The target is a ricin-type beta-trefoil lectin domain protein from Streptomyces: MCLDVRGGTFSNGVDVITARCRAGAPAQQWRLDDMGLLHNAANPGYCMDARGSTGDGVGIWSCSAFGRAEGDNLVFSTDATGRIKPRIAPGYAVTSRSGGPGAPVAFGRTGPAAEQRWNEPTG

The starting design is an 89-residue minibinder: KKRRKLSKKERKIRRIRRILREVYEYFDDLDDDEEFFVYLLALKLEPKGKLSVKKLKKGLRKFKKMSPKEKRKVLKKMWRGKGFQFTLQ

Structure prediction before any mutation:
Amino acid sequence: MCLDVRGGTFSNGVDVITARCRAGAPAQQWRLDDMGLLHNAANPGYCMDARGSTGDGVGIWSCSAFGRAEGDNLVFSTDATGRIKPRIAPGYAVTSRSGGPGAPVAFGRTGPAAEQRWNEPTG
Amino acid sequence: KKRRKLSKKERKIRRIRRILREVYEYFDDLDDDEEFFVYLLALKLEPKGKLSVKKLKKGLRKFKKMSPKEKRKVLKKMWRGKGFQFTLQ
């Protein structure tokens, strides 16, 4: 399973989901920059968004929000175990929920669970 | 005055966001490509110690004169490289 954008649609508030991994699929490719923004390769003007609460799931939003009031919601880091951690809720990580392709991802408390381990290609 | 309690990365983020906000508020009619250009230019200039509102405004004015096709070509050049698939283990 790979992180993907629901429906391949790029607008504010669209969900991040899990999907079957597709080689070379731009919407399944993400790039973390030096500010901590995770840009989607299909439309790099859209970034992963932690939204306003750990219970609201994970979405995308225009990366320009980084320069606006809600900009901290767009800031993430990765750790050595492959967790994707939001700046606004440092005790949490992007977590796969059960369900097949199309299931939304959420924030779960940081822990050892395999559902928080996201493999990146080695750099 | 900034307090030394903030991490080095946090101070950098706050400075960049403040500069971006001023540019975005000054040009209240930016489209998505123009906003992304401003962001990418800030990322290019900040490590060089050259990031300022004035430089972002100057670069943006030049970018705004370009056709949509030219703008996308510039953005592609600035945003080089491939992303990663985040694959669940």

The binder's first helix lies against target M35 and F66, with target R68, D72 and R87 supplying charges nearby. Its second helix and W79 cover target D33, H39 and P44. Its C-terminal strand and tail form backbone hydrogen bonds with the target and reach hydrophobic residues such as target W30 and I84. All structures and outcomes here are computed predictions, and none comes from an assay.

Each variant is made from the running best, initially the starting design, and compared with it.

## D32W

What does D32W do in the binder's second helix?

The variant is predicted to bind more weakly and is dropped. Aspartate only grazes target Y46, whereas tryptophan rests against target G45. That added contact brings no benefit, perhaps because this edge suits a polar side chain better than a bulky ring.

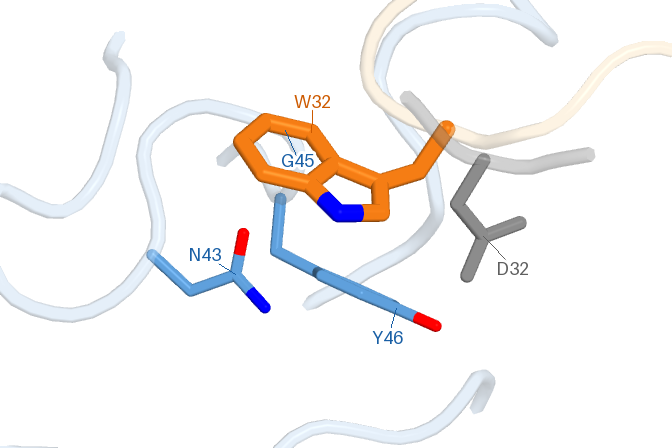
D32W, with the old side chain gray, the new one orange, and target N43, G45 and Y46 blue. Throughout, dashed lines are the polar contacts of just the one model drawn; the text counts only contacts that most of the models share.

## Q85M

How does Q85M in the binder's strand fare?

It is predicted to be neutral, so Q85 stays. Methionine keeps contact with target C2 and Q28 but cannot form glutamine's hydrogen bonds to target Q28 and the R22 backbone. Those bonds appear dispensable.

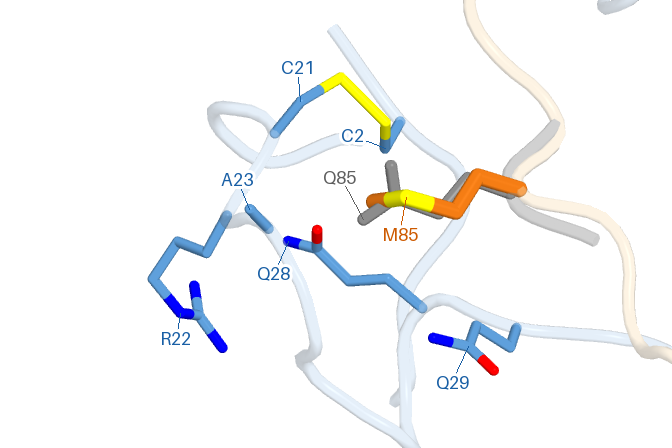
Q85M beside target C2, R22 and Q28.

## Q89G

What follows when Q89G removes the binder's last side chain?

Predicted binding is essentially unchanged, and Q89 stays. Side-chain contacts with target R117 and N119 disappear, but the backbone hydrogen bond to R117 survives and may be the part that matters.

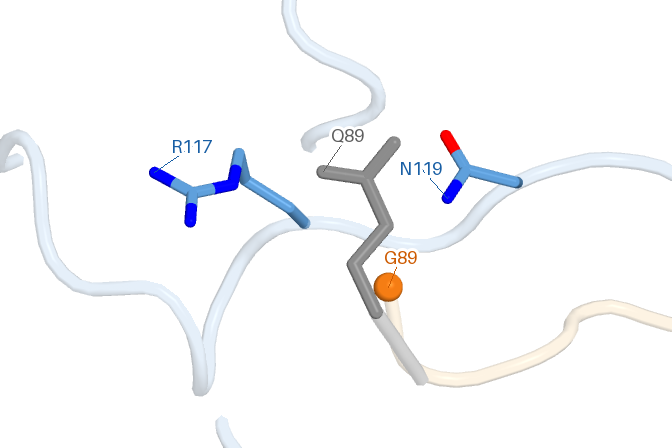
Q89G beside target R117 and N119.

## Y39W

What is the effect of Y39W in the second helix?

It is predicted to be strongly deleterious and is discarded. Tyrosine hydrogen-bonds to target D33 and nestles among target M35, L37, H39 and F66. The variant cannot be placed reliably on the target, so its contacts are unknown; the larger ring may simply not fit.

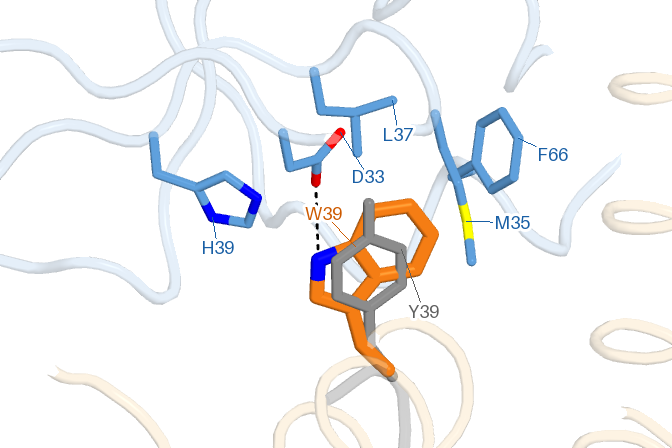
Y39W with target D33, M35, L37, H39 and F66.

## R17Q

What happens when R17Q removes a charge from the first helix?

The variant is predicted to bind more tightly and becomes the running best. Glutamine keeps arginine's contact with target F66 and its backbone, gives up target R68 and G71, and hydrogen-bonds to target D72. Binder R14 takes over the salt bridge to D72, while binder R21 gains a backbone bond with target G67. The shorter side chain may let the helix settle better.

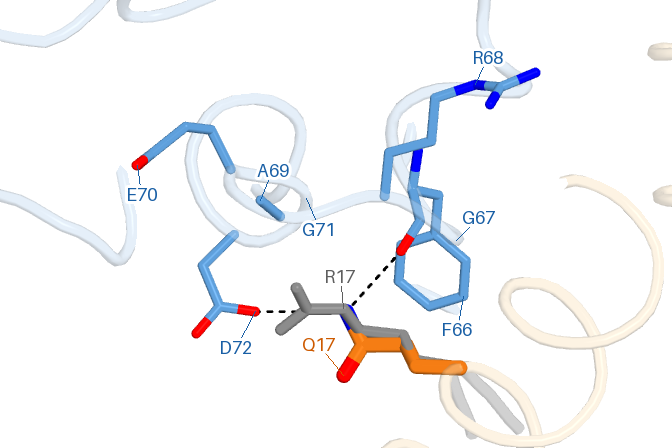
R17Q beside target F66, G67, R68 and D72.

## D32E/Y39E/K82S

How does the more acidic D32E/Y39E/K82S compare?

The set is predicted to be neutral and is not kept. Binder E32 retains the hydrogen bond that D32 now makes to target Y46, and position 82 stays peripheral. Binder E39 trades tyrosine's contacts for target C63 and S64. Tyrosine is thus replaceable in this combination, consistent with size being tryptophan's problem.

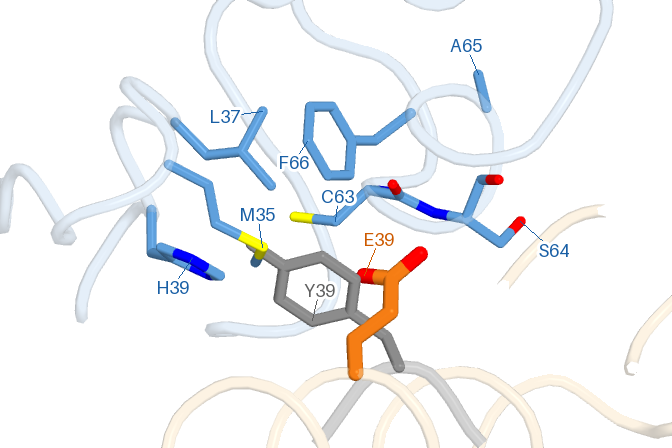
Y39E with target H39, C63, S64 and F66.

## Y24S/L43P/W79F

What comes of Y24S/L43P/W79F, each in a different helix?

Weaker binding is predicted, and the running best stands. Binder F79 preserves tryptophan's contacts, but S24 loses target S64, G67 and R68, and P43 loses target M35. Proline can also distort a helix. These last two mutations are the likelier causes, though neither is isolated.

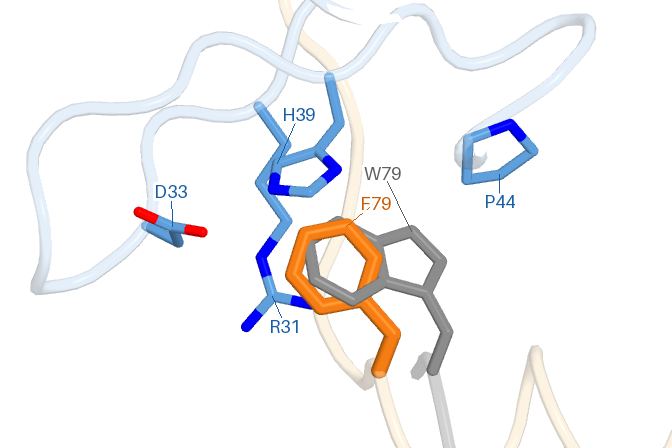
W79F against target R31, D33, H39 and P44.

## I13V/R21A/F36S

How does the binder respond to the smaller side chains of I13V/R21A/F36S?

It is predicted to bind far more weakly, so none is kept. Binder V13 still meets target F66, but A21 loses the backbone bond with target G67, and S36 cannot cover target P44 and G45 as phenylalanine does. Losing that ring is a plausible cause, although the effects cannot be separated.

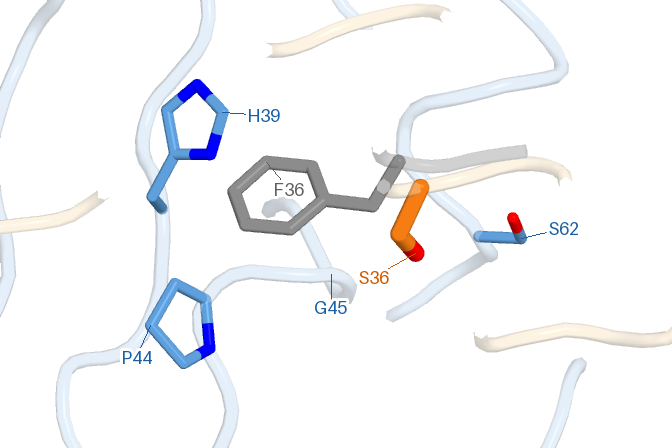
F36S near target H39, P44 and G45.

## F86D

What does F86D, placing a charge in the binder's strand, do?

It is predicted to be beneficial and joins R17Q in the running best. Phenylalanine sits among hydrophobic target residues including L3, W30, L38, I84 and W118, whereas aspartate only skims target W30, R31 and L32. The binder shifts: its I16 reaches target F66, its L43 meets target D33, and its W79 backbone bonds to target R31. Aspartate's own contacts do not explain the gain, which may come from this rearrangement.

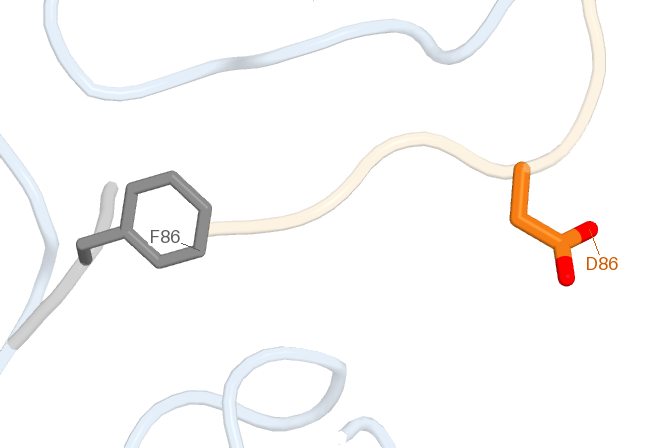
F86D, with the old binder laid onto the new pose and no target residue close enough to draw.

## D32V/F36Q/Q89V

In this new pose, how does D32V/F36Q/Q89V fare?

The combination is predicted to be strongly deleterious and is dropped. Binder V32 remains marginal. Q36 hydrogen-bonds to target G45 and S62 but loses the ring's contact with target P44, while V89 loses backbone bonds with target L3 and W118. The new polar bonds apparently cannot offset the losses.

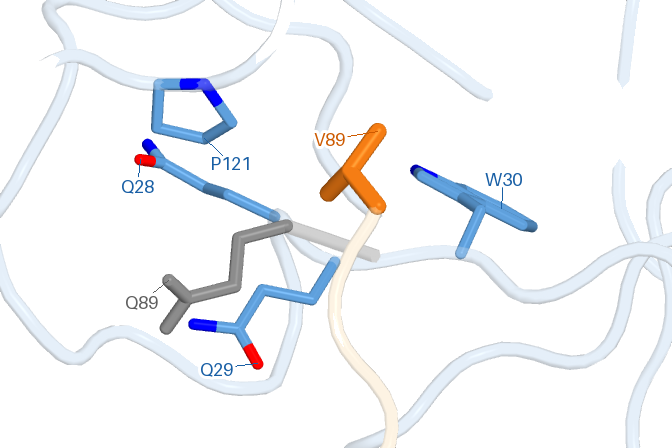
Q89V near target Q28, Q29, W30 and P121, with the old binder laid onto the new pose.

## E35D/Q85N/T87S

Does trimming a carbon from each side chain in E35D/Q85N/T87S matter?

Predicted binding stays about level, and the running best is unchanged. Binder D35 keeps the hydrogen bond to target S64 and the salt bridge with target R68. N85 still bonds to target L32 and D34, while S87 loses contact with target Q29. Preserving the polar groups seems sufficient.

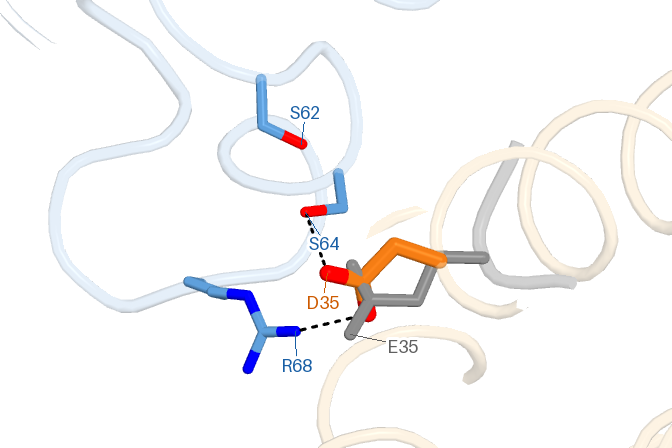
E35D beside target S62, S64 and R68.

## I13L/I16M/T87L

What is the result of I13L/I16M/T87L?

Tighter binding is predicted, and all three mutations enter the running best. Binder L13 reaches target V75 as well as F66, and M16 keeps target M35 and F66. L87 leaves target Q29 for W30 and I84, taking over contacts from binder L88, whose backbone now bonds to target N119. Binder D86 also gains a salt bridge with target R31. A better hydrophobic fit may contribute, but no single mutation can be credited.

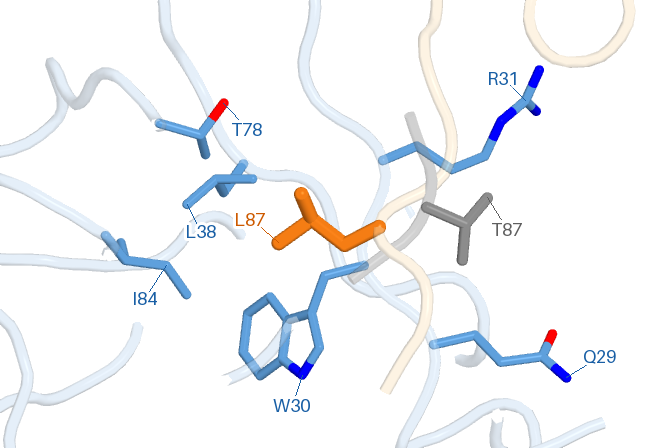
T87L with target Q29, W30, R31 and I84.

## D32Q

What does D32Q change at the edge of the site?

It is predicted to be neutral, so D32 stays. Glutamine turns a glancing contact with target Y46 into a hydrogen bond, while binder L88 loses its bond to target N119. The position appears tolerant of polar residues.

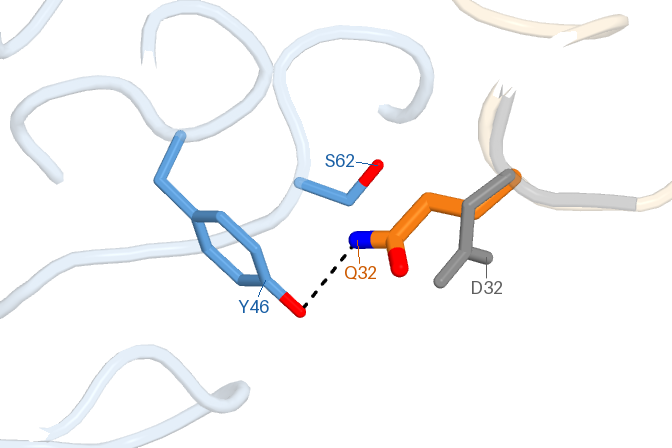
D32Q near target Y46 and S62.

## Y24E/G81Y/Q85H

How does Y24E/G81Y/Q85H compare with the running best?

This variant is predicted to bind more weakly and is set aside. Binder Y81 hardly engages the target, and H85 retains the backbone bond with target L32. E24 forms a salt bridge with target R68 but gives up the ring's coverage of target S64, G67 and R68. That trade is the likeliest cost, though losing the loop glycine could also matter.

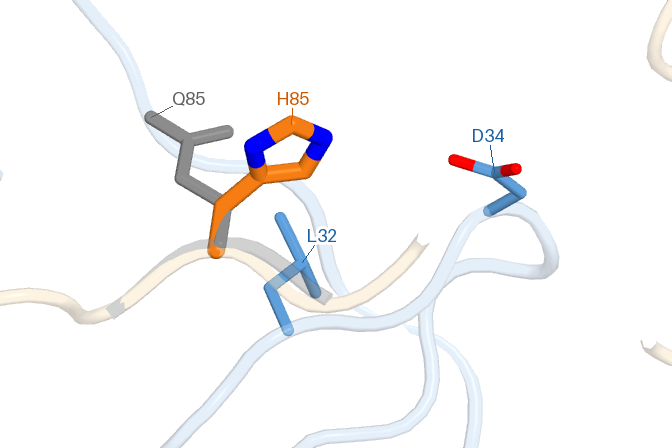
Q85H beside target L32 and D34.

## Q85R

What happens when Q85R puts a positive charge in the strand?

No clear change in binding is predicted, and Q85 remains. Arginine keeps the backbone bond with target L32 and adds a hydrogen bond to target T78. This position seems to work mainly through its backbone.

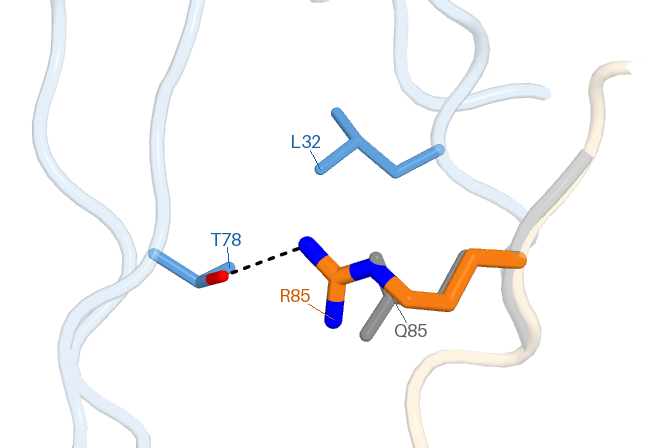
Q85R beside target L32 and T78.

## K9Y

What does K9Y do near the start of the first helix?

The mutation is predicted to be neutral and is not carried forward. Lysine hydrogen-bonds to the backbone of target D34; tyrosine instead bonds to that of target M35 and leans against the residue. The exchange appears even.

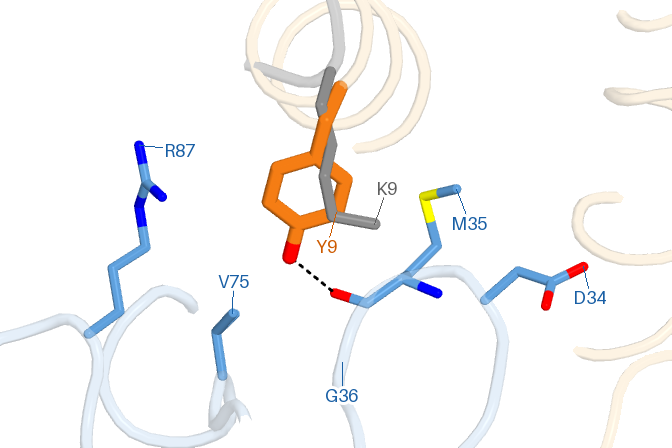
K9Y near target D34 and M35.

## Y24F

What follows when Y24F removes a hydroxyl?

The variant is predicted to bind about as tightly, so Y24 stays. Phenylalanine covers the same target residues, S64, G67 and R68, although the binder's tail loses some contacts. The ring seems to matter more than its hydroxyl.

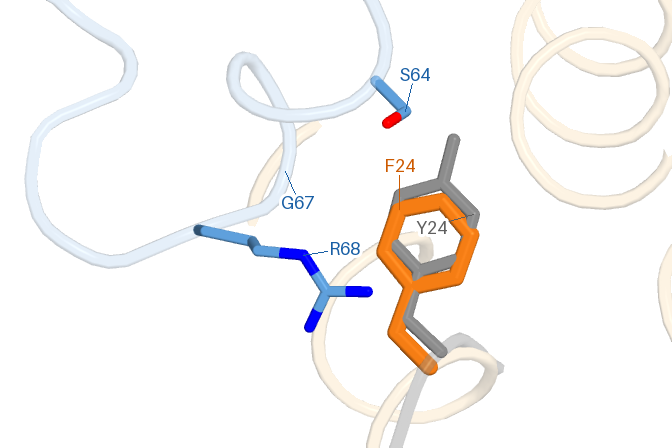
Y24F against target S64, G67 and R68.

## F84L

How does F84L in the strand fare?

It is predicted to be deleterious, and F84 is retained. Phenylalanine spans target R31, D33 and H39, whereas leucine reaches only R31. Binder W79 and L87 lose contacts too, suggesting that the flat ring helps seat its neighbors.

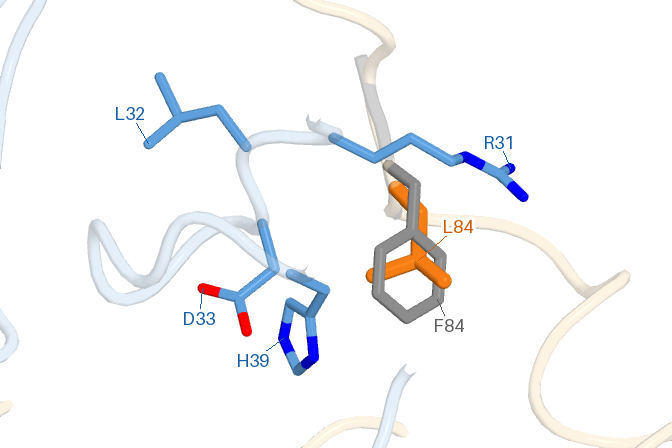
F84L with target R31, L32, D33 and H39.

## L43R/G83N/Q89Y

What comes of L43R/G83N/Q89Y?

The variant is predicted to bind more weakly and is dropped. Binder R43 replaces simple contact with target D33 by salt bridges to D33 and D34, and N83 stays marginal. Y89 meets target C2 but forfeits hydrogen bonds to target Q28, E120 and T122, and binder K9 and W79 lose bonds as well. These losses may outweigh the charge pairing, with no one mutation clearly responsible.

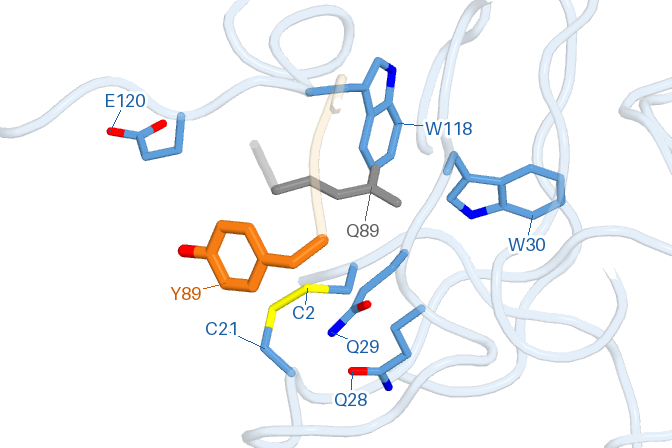
Q89Y near target C2, Q28 and E120.

## The overall best

The overall best carries I13L/I16M/R17Q/F86D/T87L and is predicted to bind far more tightly than the start, with a confidently modelled interface: KKRRKLSKKERKLRRMQRILREVYEYFDDLDDDEEFFVYLLALKLEPKGKLSVKKLKKGLRKFKKMSPKEKRKVLKKMWRGKGFQDLLQ

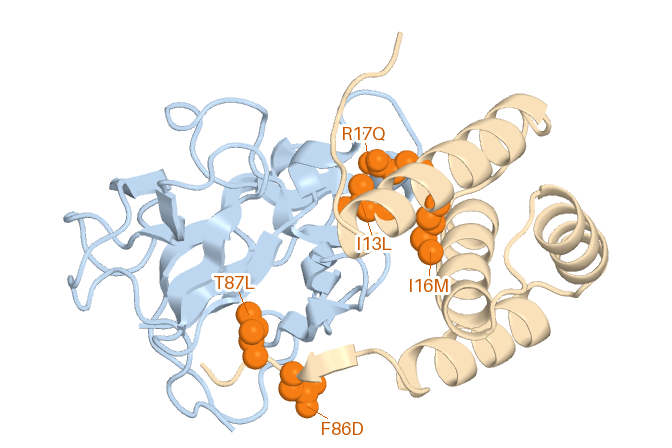
The final complex, with the target pale blue, the binder pale orange and side chains that differ from the start as orange spheres.

## What the target wants

On the binder's first helix, the predictions favor hydrophobic side chains at 13, 16 and 20 around target F66, and glutamine over arginine at 17, with R14 pairing with target D72. They favor aromatic rings at binder 24, over target S64 to R68, at 36, over target P44 and G45, and at 84, over target R31 and H39. Only at 84 is ring loss tested alone. Binder Y39 and W79 also flank target H39, and either acid at binder 35 pairs with target R68.

Toward the C-terminus, the predictions favor binder D86 near target R31, L87 against target W30 and I84, and intact backbone hydrogen bonds, while position 85 accepts varied side chains. They disfavor tryptophan at binder 32 or 39 and leucine at 84. Combinations that remove the ring at 24 or 36, or put proline or arginine at 43, also fare poorly, even when they add hydrogen bonds or salt bridges.